Our starting design is an 83-residue minibinder, set against a helix-turn-helix domain-containing protein from Selenomonas.

Target sequence: MNEKKTLLHDVQQYVKKHFVPRTDETSTTVARQTFAFLGATDVRSFQKGALSAAVKDALLQDIQAMLTPGFRELLFDLIRKKGLKNADLYRRATLTKAHFSKIKNDERYHPSKDTVLALALALKLTLDETQEFLKRAGYTLTDSSKTDLIVRFFIERQMYDVDEVNSVLDELGLPPITNKKETKERKDGW

Starting design: PSVEDIGNPLYYKLASLKRNGFNVTEEIAWELGDAVIEKFGLSEKEAEVIRRVVEFFLENLGRVSVRERRRTIREIVREILGQ

Predicted structure:
Amino acid sequence: MNEKKTLLHDVQQYVKKHFVPRTDETSTTVARQTFAFLGATDVRSFQKGALSAAVKDALLQDIQAMLTPGFRELLFDLIRKKGLKNADLYRRATLTKAHFSKIKNDERYHPSKDTVLALALALKLTLDETQEFLKRAGYTLTDSSKTDLIVRFFIERQMYDVDEVNSVLDELGLPPITNKKETKERKDGW
Amino acid sequence: PSVEDIGNPLYYKLASLKRNGFNVTEEIAWELGDAVIEKFGLSEKEAEVIRRVVEFFLENLGRVSVRERRRTIREIVREILGQ
């Protein structure tokens, strides 16, 4: 138990050091990250019914990125490459067999960010791999989410035990990253 | 990638722009559709699919469900390209 208290302390210091509170506008505009580079001239052209070359190129790059093999394809590629059995993966991720089966078999089901984070830990991904994995699912890590920082803390230190992550989250009054009930999982993808 | 795989993100991006307060005029929607056709080197029939996807967006301005969007685009592909 002394090691758990040390871990909790280290996580708390990490969160305190890196946490950036979010303004209301930044919290509501994930899609606006695509357009954060727009200058006033480009926005004005858009409002007049024209696409500048820069805005057009950015939109085409976004469409191209969405054609990269989807989240499901990357997930099963990683499972195969790492030599994992499906049962090992969903047990590590603290997902039910039924929830994992839905991810595997329902092309229209899009798991929550927390579910994707649990899978990244279960796959033992590096931070760079985790960011790409999240991106393919339509998510990103942010310093304005304490849960994200805690998961990042674990990944940076090559600690991948989802139950331990959830234990730390619970001690800090945060919900677990595993979605233990499928009825609470909602489609929030494209 | 298939034209269906291109049409879905095209619709989604147009809908996302509209949802985020950008003035997505008919000219903008057609121009983005034309840019997609050019970027991906689409055939005449594939280009027709993309134009139908743009028309579909303009009819509902992004207000259909993901399921309906995917079904409709699949139907457009079947109609123009066959099975």
């Amino acid at each position: 138990m002394n090691e758990k208290k040390t871990l909790l302390h280290d996580v708390q210091q990490y969160v305190k050091k890196h946490f950036v509170p979010r303004t209301d506008e930044t919290s509501t505009t994930v899609a606006r990250q695509t357009f954060a580079f727009l200058g006033a001239t480009d926005v004005r052209s858009f409002q007049k019914g024209a696409l500048s070359a820069a805005v057009k190129d950015a939109l085409l790059q976004d469409i191209q990125a969405m054609l990269t093999p989807g989240f499901r394809e990357l997930l099963f590629d990683l499972i195969r490459k790492k030599g994992l059995k499906n049962a090992d993966l969903y047990r590590r991720a603290t997902l039910t067999k039924a929830h994992f089966s839905k991810i595997k078999n329902d092309e229209r089901y899009h798991p929550s960010k927390d579910t994707v984070l649990a899978l990244a830990l279960a796959l033992k991904l590096t931070l760079d791999e985790t960011q790409e994995f999240l991106k393919r699912a339509g998510y990103t890590l942010t310093d304005s989410s304490k849960t994200d920082l805690i998961v990042r803390f674990f990944i940076e230190r090559q600690m991948y035990d989802v139950d331990e992550v959830n234990s730390v989250l619970d001690e800090l009054g945060l919900p677990p990253i595993t979605n233990k009930k499928e009825t609470k999982e909602r489609k929030d993808g494209w | 990638p298939s034209v269906e795989d291109i049409g879905n993100p095209l619709y989604y991006k147009l809908a996302s722009l509209k949802r985020n307060g950008f003035n997505v005029t008919e000219e903008i929607a057609w121009e983005l559709g034309d840019a997609v056709i050019e970027k991906f080197g689409l055939s005449e029939k594939e280009a027709e699919v993309i134009r139908r996807v743009v028309e579909f967006f303009l009819e509902n301005l992004g207000r259909v469900s993901v399921r309906e969007r995917r079904r409709t685009i699949r139907e457009i592909v079947r109609e123009i390209l066959g099975q």

The binder's first two helices and their connecting loop cover a largely hydrophobic stretch of the target, including Phe35, Phe46, Leu59 and Leu67. Binder Lys13 forms a salt bridge with target Asp62, and the fourth helix rests against target Trp190. Every structure and binding effect here comes from computation, not measurement. Each round makes replacements in the working design, the binder that has fared best so far, and is judged against it.

We begin with Phe22 to Leu, in the connecting loop, and Phe57 to Tyr, in the third helix. Predicted affinity increases, and this becomes the working design. Leu22 keeps the packing on target Phe35 and Phe46 and adds Ala31, while position 57 has no lasting target contact either way. A better fit in the loop is the likelier cause, though the two are untested apart.

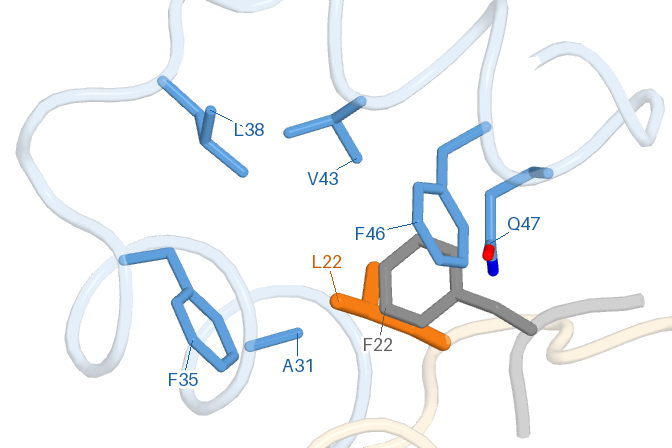
Phe22 to Leu near target Ala31, Phe35 and Phe46, with the old side chain gray, the new one orange and the target's residues blue. Dashes in these pictures mark polar contacts in a single prediction; the text goes by what most predictions agree on, which may be fewer bonds.

Round two combines Val36 to Trp and Lys39 to Leu, in the second helix, with Val66 to Arg, in the fourth. Computed binding goes down sharply. Originally, Val36 grazes target Leu60 and Ile63, Lys39 lies against Leu60, and Val66 against Trp190. The variant cannot be placed reliably, so crowding by the tryptophan is only a guess.

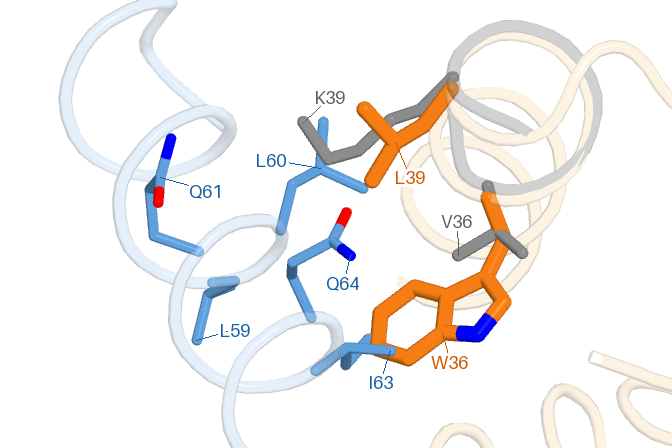
Lys39 to Leu and Val36 to Trp, overlaid on the earlier pose near target Leu60 and Ile63.

Next come Glu31 to Gln and Lys39 to Glu, both in the second helix. Predicted affinity is essentially unchanged, and the working design stays. Gln31 still leans on target Leu51 and adds hydrogen bonds to the backbone of Gly49 and Leu51; position 39 touches target Leu60 with either charge. New hydrogen bonds need not bring a net gain, perhaps because they replace bonds to water.

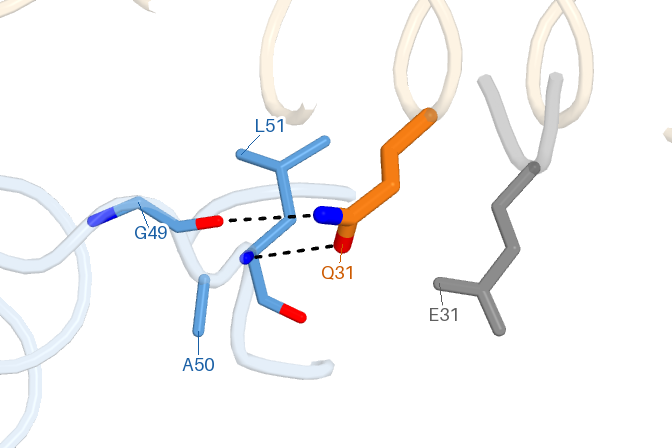
Glu31 to Gln beside target Gly49, Ala50 and Leu51.

With Val24 to Ile, in the loop, and Arg70 to Phe, in the fourth helix, the binder is predicted to bind worse. Position 24 keeps its contact with target Phe46. Phe70 packs against target Trp190 but cannot make the arginine's hydrogen bond to that residue's backbone, and binder Asn23 loses hold of target Gln47. Those lost polar contacts may outweigh the new packing.

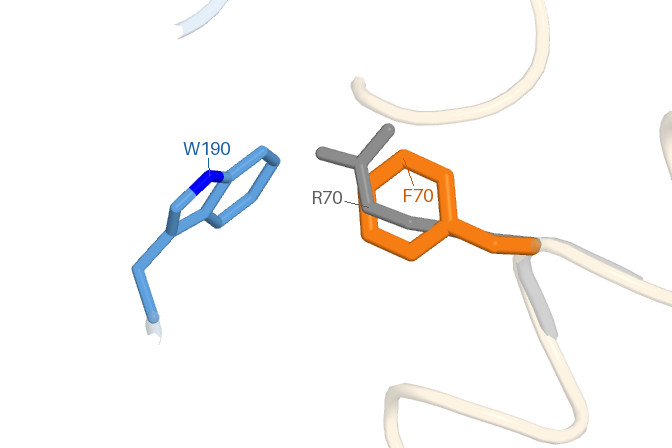
Arg70 to Phe beside target Trp190, with the old binder overlaid on the new pose.

Round five tries Glu4 to Arg and Pro9 to Gly, both in the first helix, and the predicted effect is negative. Position 4 loses only a glancing contact with target Arg108. Pro9, however, nestles among target Ile63, Met66, Leu67 and Trp190, where glycine hardly makes contact. Having no side chain, glycine probably leaves a gap and loosens the helix.

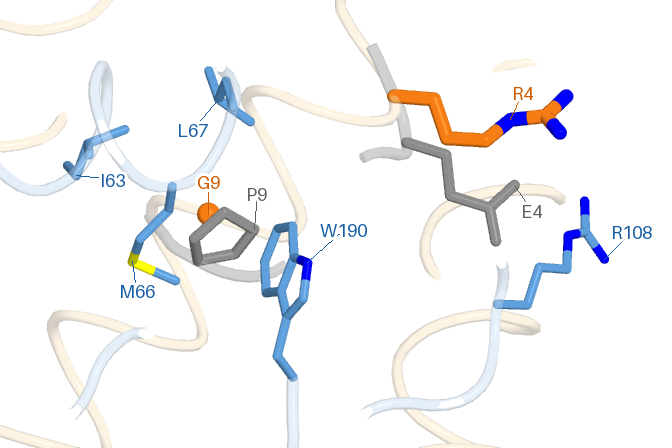
Pro9 to Gly and Glu4 to Arg, with target Ile63, Met66, Leu67, Arg108 and Trp190.

Now take Asn20 to Asp, in the first helix, with Glu31 to Gln and Val66 to Ala. Computed binding goes up, and all three carry forward. Where Asn20 hydrogen-bonds to target Thr34, Asp20 forms a salt bridge with target Lys113, touches Thr142 and bonds through its backbone to Ser144, despite the like charge of Asp148 nearby. Gln31 repeats its hydrogen bonds, and Ala66 trades packing on target Trp190 for a backbone-to-backbone bond with Lys187. The salt bridge is an attractive explanation, but this round cannot separate the three.

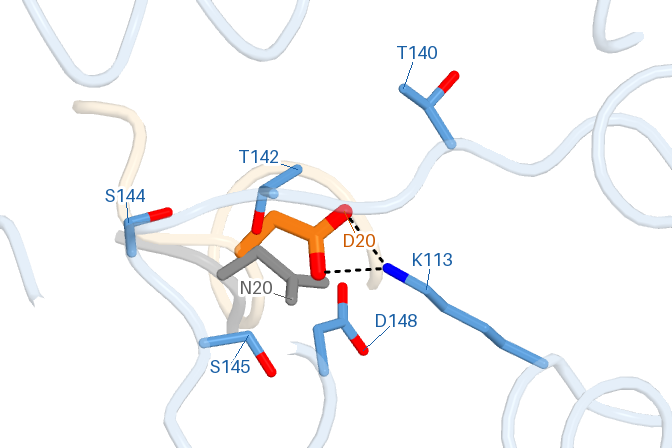
Asn20 to Asp near target Lys113, Thr142, Ser144 and Asp148, with the old binder overlaid on the new pose.

In round seven, Asp20 to Met and Leu22 to Val make predicted affinity decrease steeply. The uncharged methionine gives up the salt bridge with target Lys113 and settles on Thr34, while the shorter valine no longer reaches target Phe35. Either loss could matter.

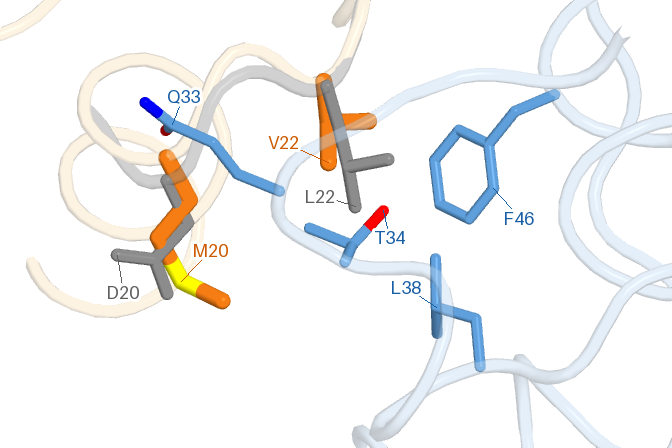
Asp20 to Met and Leu22 to Val near target Thr34 and Phe46, with the old binder overlaid on the new pose.

For Pro9 to Ala with Lys39 to Glu, the predicted effect is positive, and both join the working design. Of proline's four target partners, alanine keeps only Leu67, which binder Pro1 now also touches. Glu39 stays on target Leu60. The contacts do not explain the gain, although alanine, unlike glycine, favors a helix and retains a methyl group for packing.

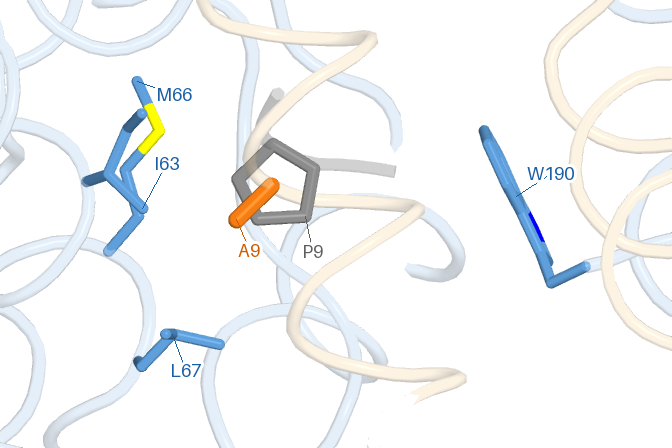
Pro9 to Ala among target Ile63, Met66, Leu67 and Trp190.

Staying in the first helix, we try Ala9 to Thr and Arg19 to Phe. This variant is predicted to bind much worse. Thr9 touches all of proline's former partners, but the pose shifts. Phe19 finds no stable contact, whereas Arg19 forms salt bridges with target Asp114 and Asp148 and a hydrogen bond with Ser145. Binder Asp20 also loses target Lys113, so the damage may come from disturbing this whole polar patch.

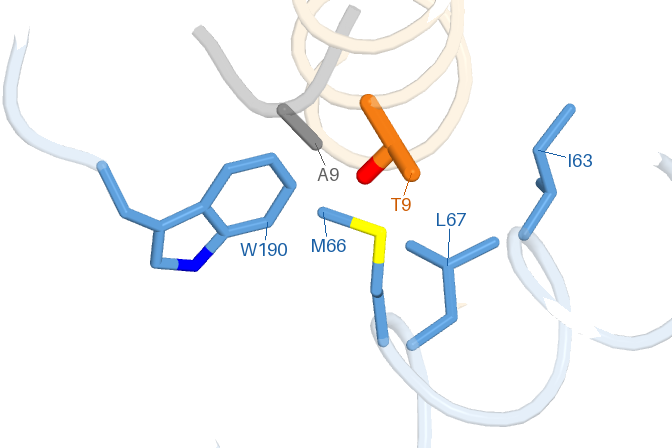
Ala9 to Thr among target Ile63, Met66, Leu67 and Trp190.

Round ten pairs Asp20 to Gln with Gln31 to Glu, and computed binding drops a long way. Gln20 hydrogen-bonds to target Thr34 instead of pairing with Lys113, and Glu31 loses the bonds to the backbone of target Gly49 and Leu51. Since the reverse replacement at 31 belongs to a neutral pair in round three, suspicion falls mainly on position 20.

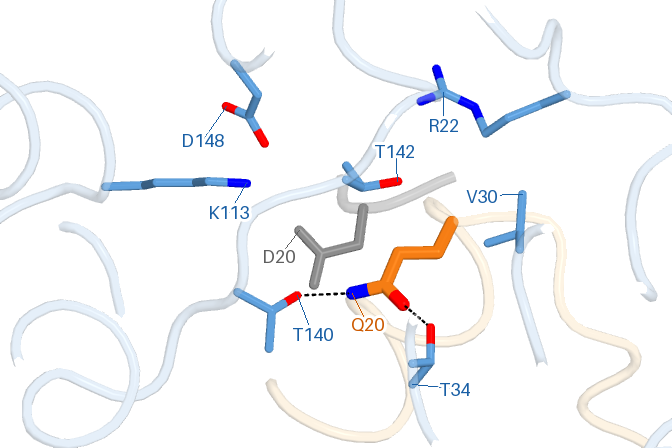
Asp20 to Gln near target Thr34, Lys113, Thr142 and Asp148.

When Asp20 to Gln comes with Leu22 to Tyr, the predicted effect is strongly negative. Here the glutamine has no persistent target partner, and tyrosine, like leucine in this design, packs only on target Phe46. The ring adds no contact to offset the missing salt bridge.

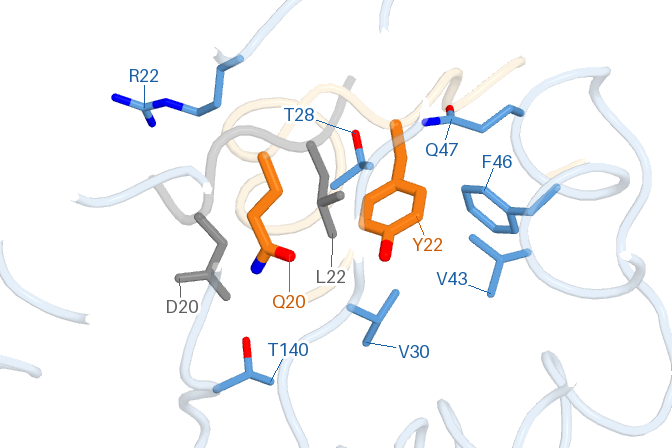
Leu22 to Tyr and Asp20 to Gln, with target Arg22, Val30, Phe46 and Thr140.

Then we have Asp20 to Ser and, in the second helix, Ala35 to Lys. Predicted affinity decreases greatly. The pose moves, and Ser20 lies against target Phe35 with no bridge to Lys113. Lys35 keeps target Leu60 and exchanges packing on Lys56 for a salt bridge with Asp57, which evidently does not rescue the pair.

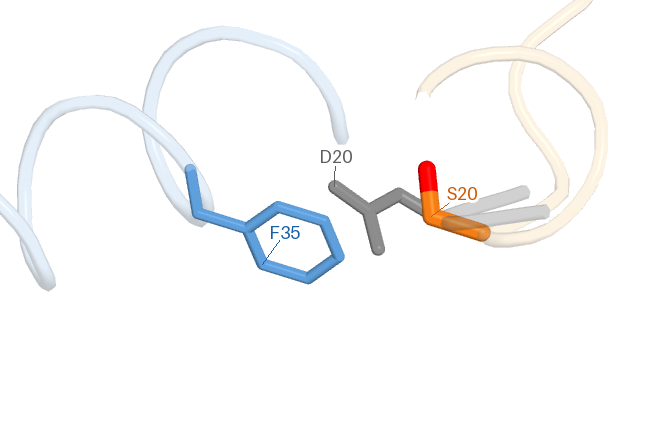
Asp20 to Ser beside target Phe35, with the old binder overlaid on the new pose.

Round thirteen brings Ser16 to Val and Arg19 to Met, both in the first helix. The result is predicted to bind better and becomes the working design. Valine packs against target Tyr139, which serine only brushes, and binder Tyr12 gains a hydrogen bond to the backbone of target Lys113. Met19 gives up the arginine's salt bridges, but also its repulsion with target Lys113, and bonds through its backbone to target Arg22. So those bridges look dispensable, and their loss alone is unlikely to explain round nine.

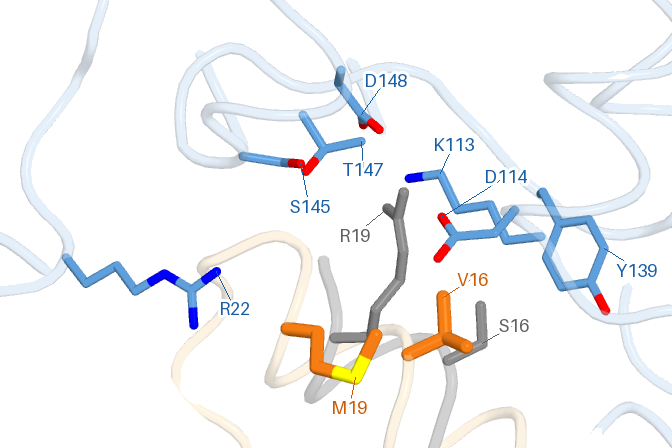
Arg19 to Met and Ser16 to Val, with target Arg22, Lys113, Asp114, Tyr139 and Asp148.

With Tyr12 to Ser, in the first helix, and Arg69 to Glu, in the fourth, computed binding goes down heavily. Serine is too small to reproduce the tyrosine's packing on target Ser112, Tyr139 and Trp190 or its bond to Lys113. Glu69 cannot donate the arginine's hydrogen bond to the backbone of target Gly189. The pose shifts, plausibly because two supports go at once.

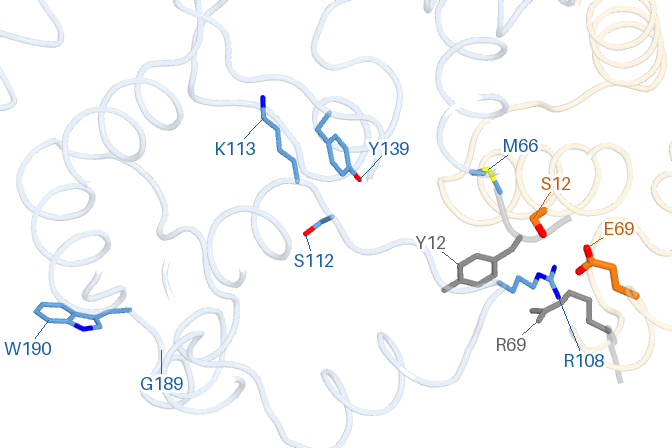
Tyr12 to Ser and Arg69 to Glu, with target Ser112, Lys113, Tyr139, Gly189 and Trp190.

Next are Gly21 to Phe, in the loop, and Leu32 to Phe, in the second helix. The predicted effect is large and negative. Where glycine only skims the target, Phe21 packs on Ala31, Thr34, Phe35 and Phe46. But Phe32 keeps only target Leu59, losing Ile63, and binder Tyr12 loses target Ser112 and Lys113. The added bulk may unseat the first helix, or the loop may need glycine's flexibility.

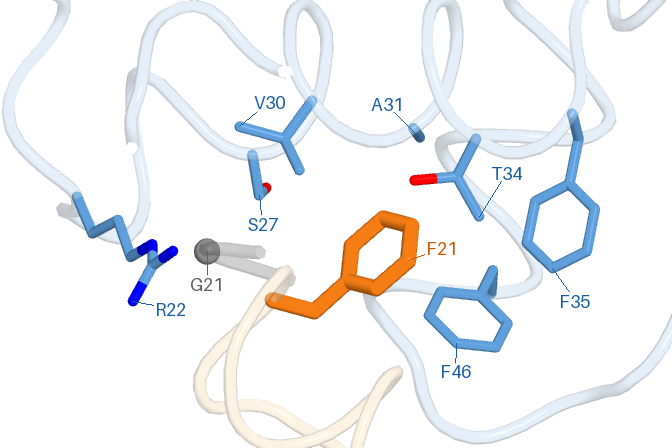
Gly21 to Phe near target Ala31, Thr34, Phe35 and Phe46.

Round sixteen tries Ile28 to Thr, in the second helix, with Arg70 to Tyr, and predicted affinity decreases. Isoleucine covers target Phe46, Gly49, Ala50 and Leu51; the smaller, more polar threonine holds only Phe46. Tyr70 bonds to the backbone of target Trp190 in place of Gly189, and no longer packs on the tryptophan. Reduced hydrophobic contact is a reasonable explanation.

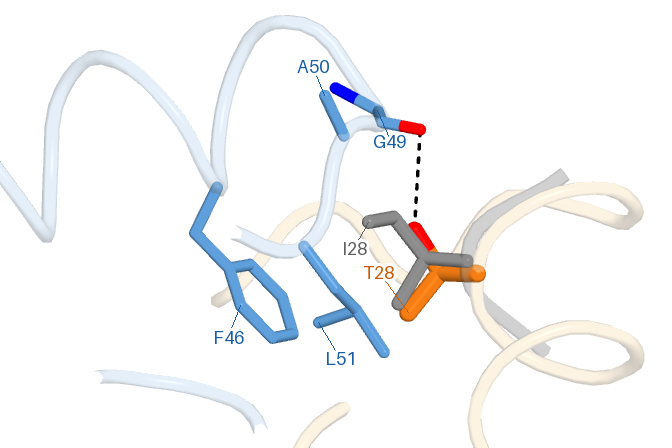
Ile28 to Thr beside target Phe46, Gly49, Ala50 and Leu51.

Asp20 to Gln, together with Phe40 to Tyr in the second helix, is predicted to bind far worse. Tyr40 preserves the packing on target Gln64 and Leu67 and adds a hydrogen bond to Gln64. Gln20 makes only fleeting contacts, so the lost bridge to target Lys113 is again the likelier cause.

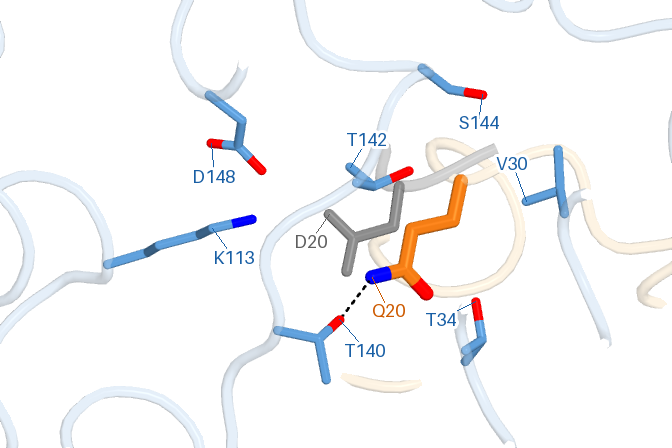
Asp20 to Gln near target Thr34, Lys113, Thr142 and Asp148.

The best design overall is therefore the one from round thirteen, with a confidently modelled interface and predicted binding far better than at the start. It carries Pro9 to Ala, Ser16 to Val, Arg19 to Met, Asn20 to Asp, Phe22 to Leu, Glu31 to Gln, Lys39 to Glu, Phe57 to Tyr and Val66 to Ala.

Final design: PSVEDIGNALYYKLAVLKMDGLNVTEEIAWQLGDAVIEEFGLSEKEAEVIRRVVEFYLENLGRVSARERRRTIREIVREILGQ

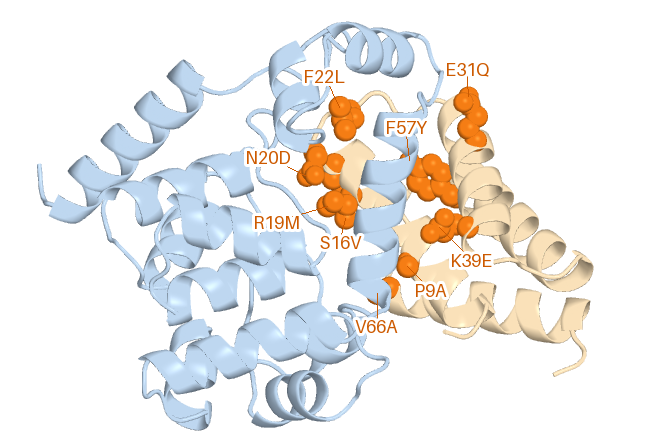
The whole final complex, with the target pale blue, the binder pale orange and side chains that differ from the start as orange spheres.

So what does this target want? Replacements always come in groups here, so each preference is an inference. Most consistently, the predictions favor a short, negatively charged side chain at binder position 20, facing target Lys113: every variant that gives up this aspartate fares far worse. Along the same helix they favor a small alanine at 9, tyrosine at 12 and valine at 16 against target Tyr139, with Lys13 paired to target Asp62 and methionine acceptable at 19.

Across the hydrophobic stretch, they favor aliphatic side chains: binder Leu22 and Ile28 on target Phe46, and Leu32 on target Leu59 and Ile63, with binder Phe40 covering target Leu67. Binder arginines 69 and 70 suit the target backbone near Trp190 as hydrogen-bond donors. The predictions discourage glycine or threonine at binder position 9, shrinking 12 or 28, and new aromatic rings at 19, 21, 32, 36 or 70. Above all, they warn against gaining a contact at the price of the ones that seat the first helix.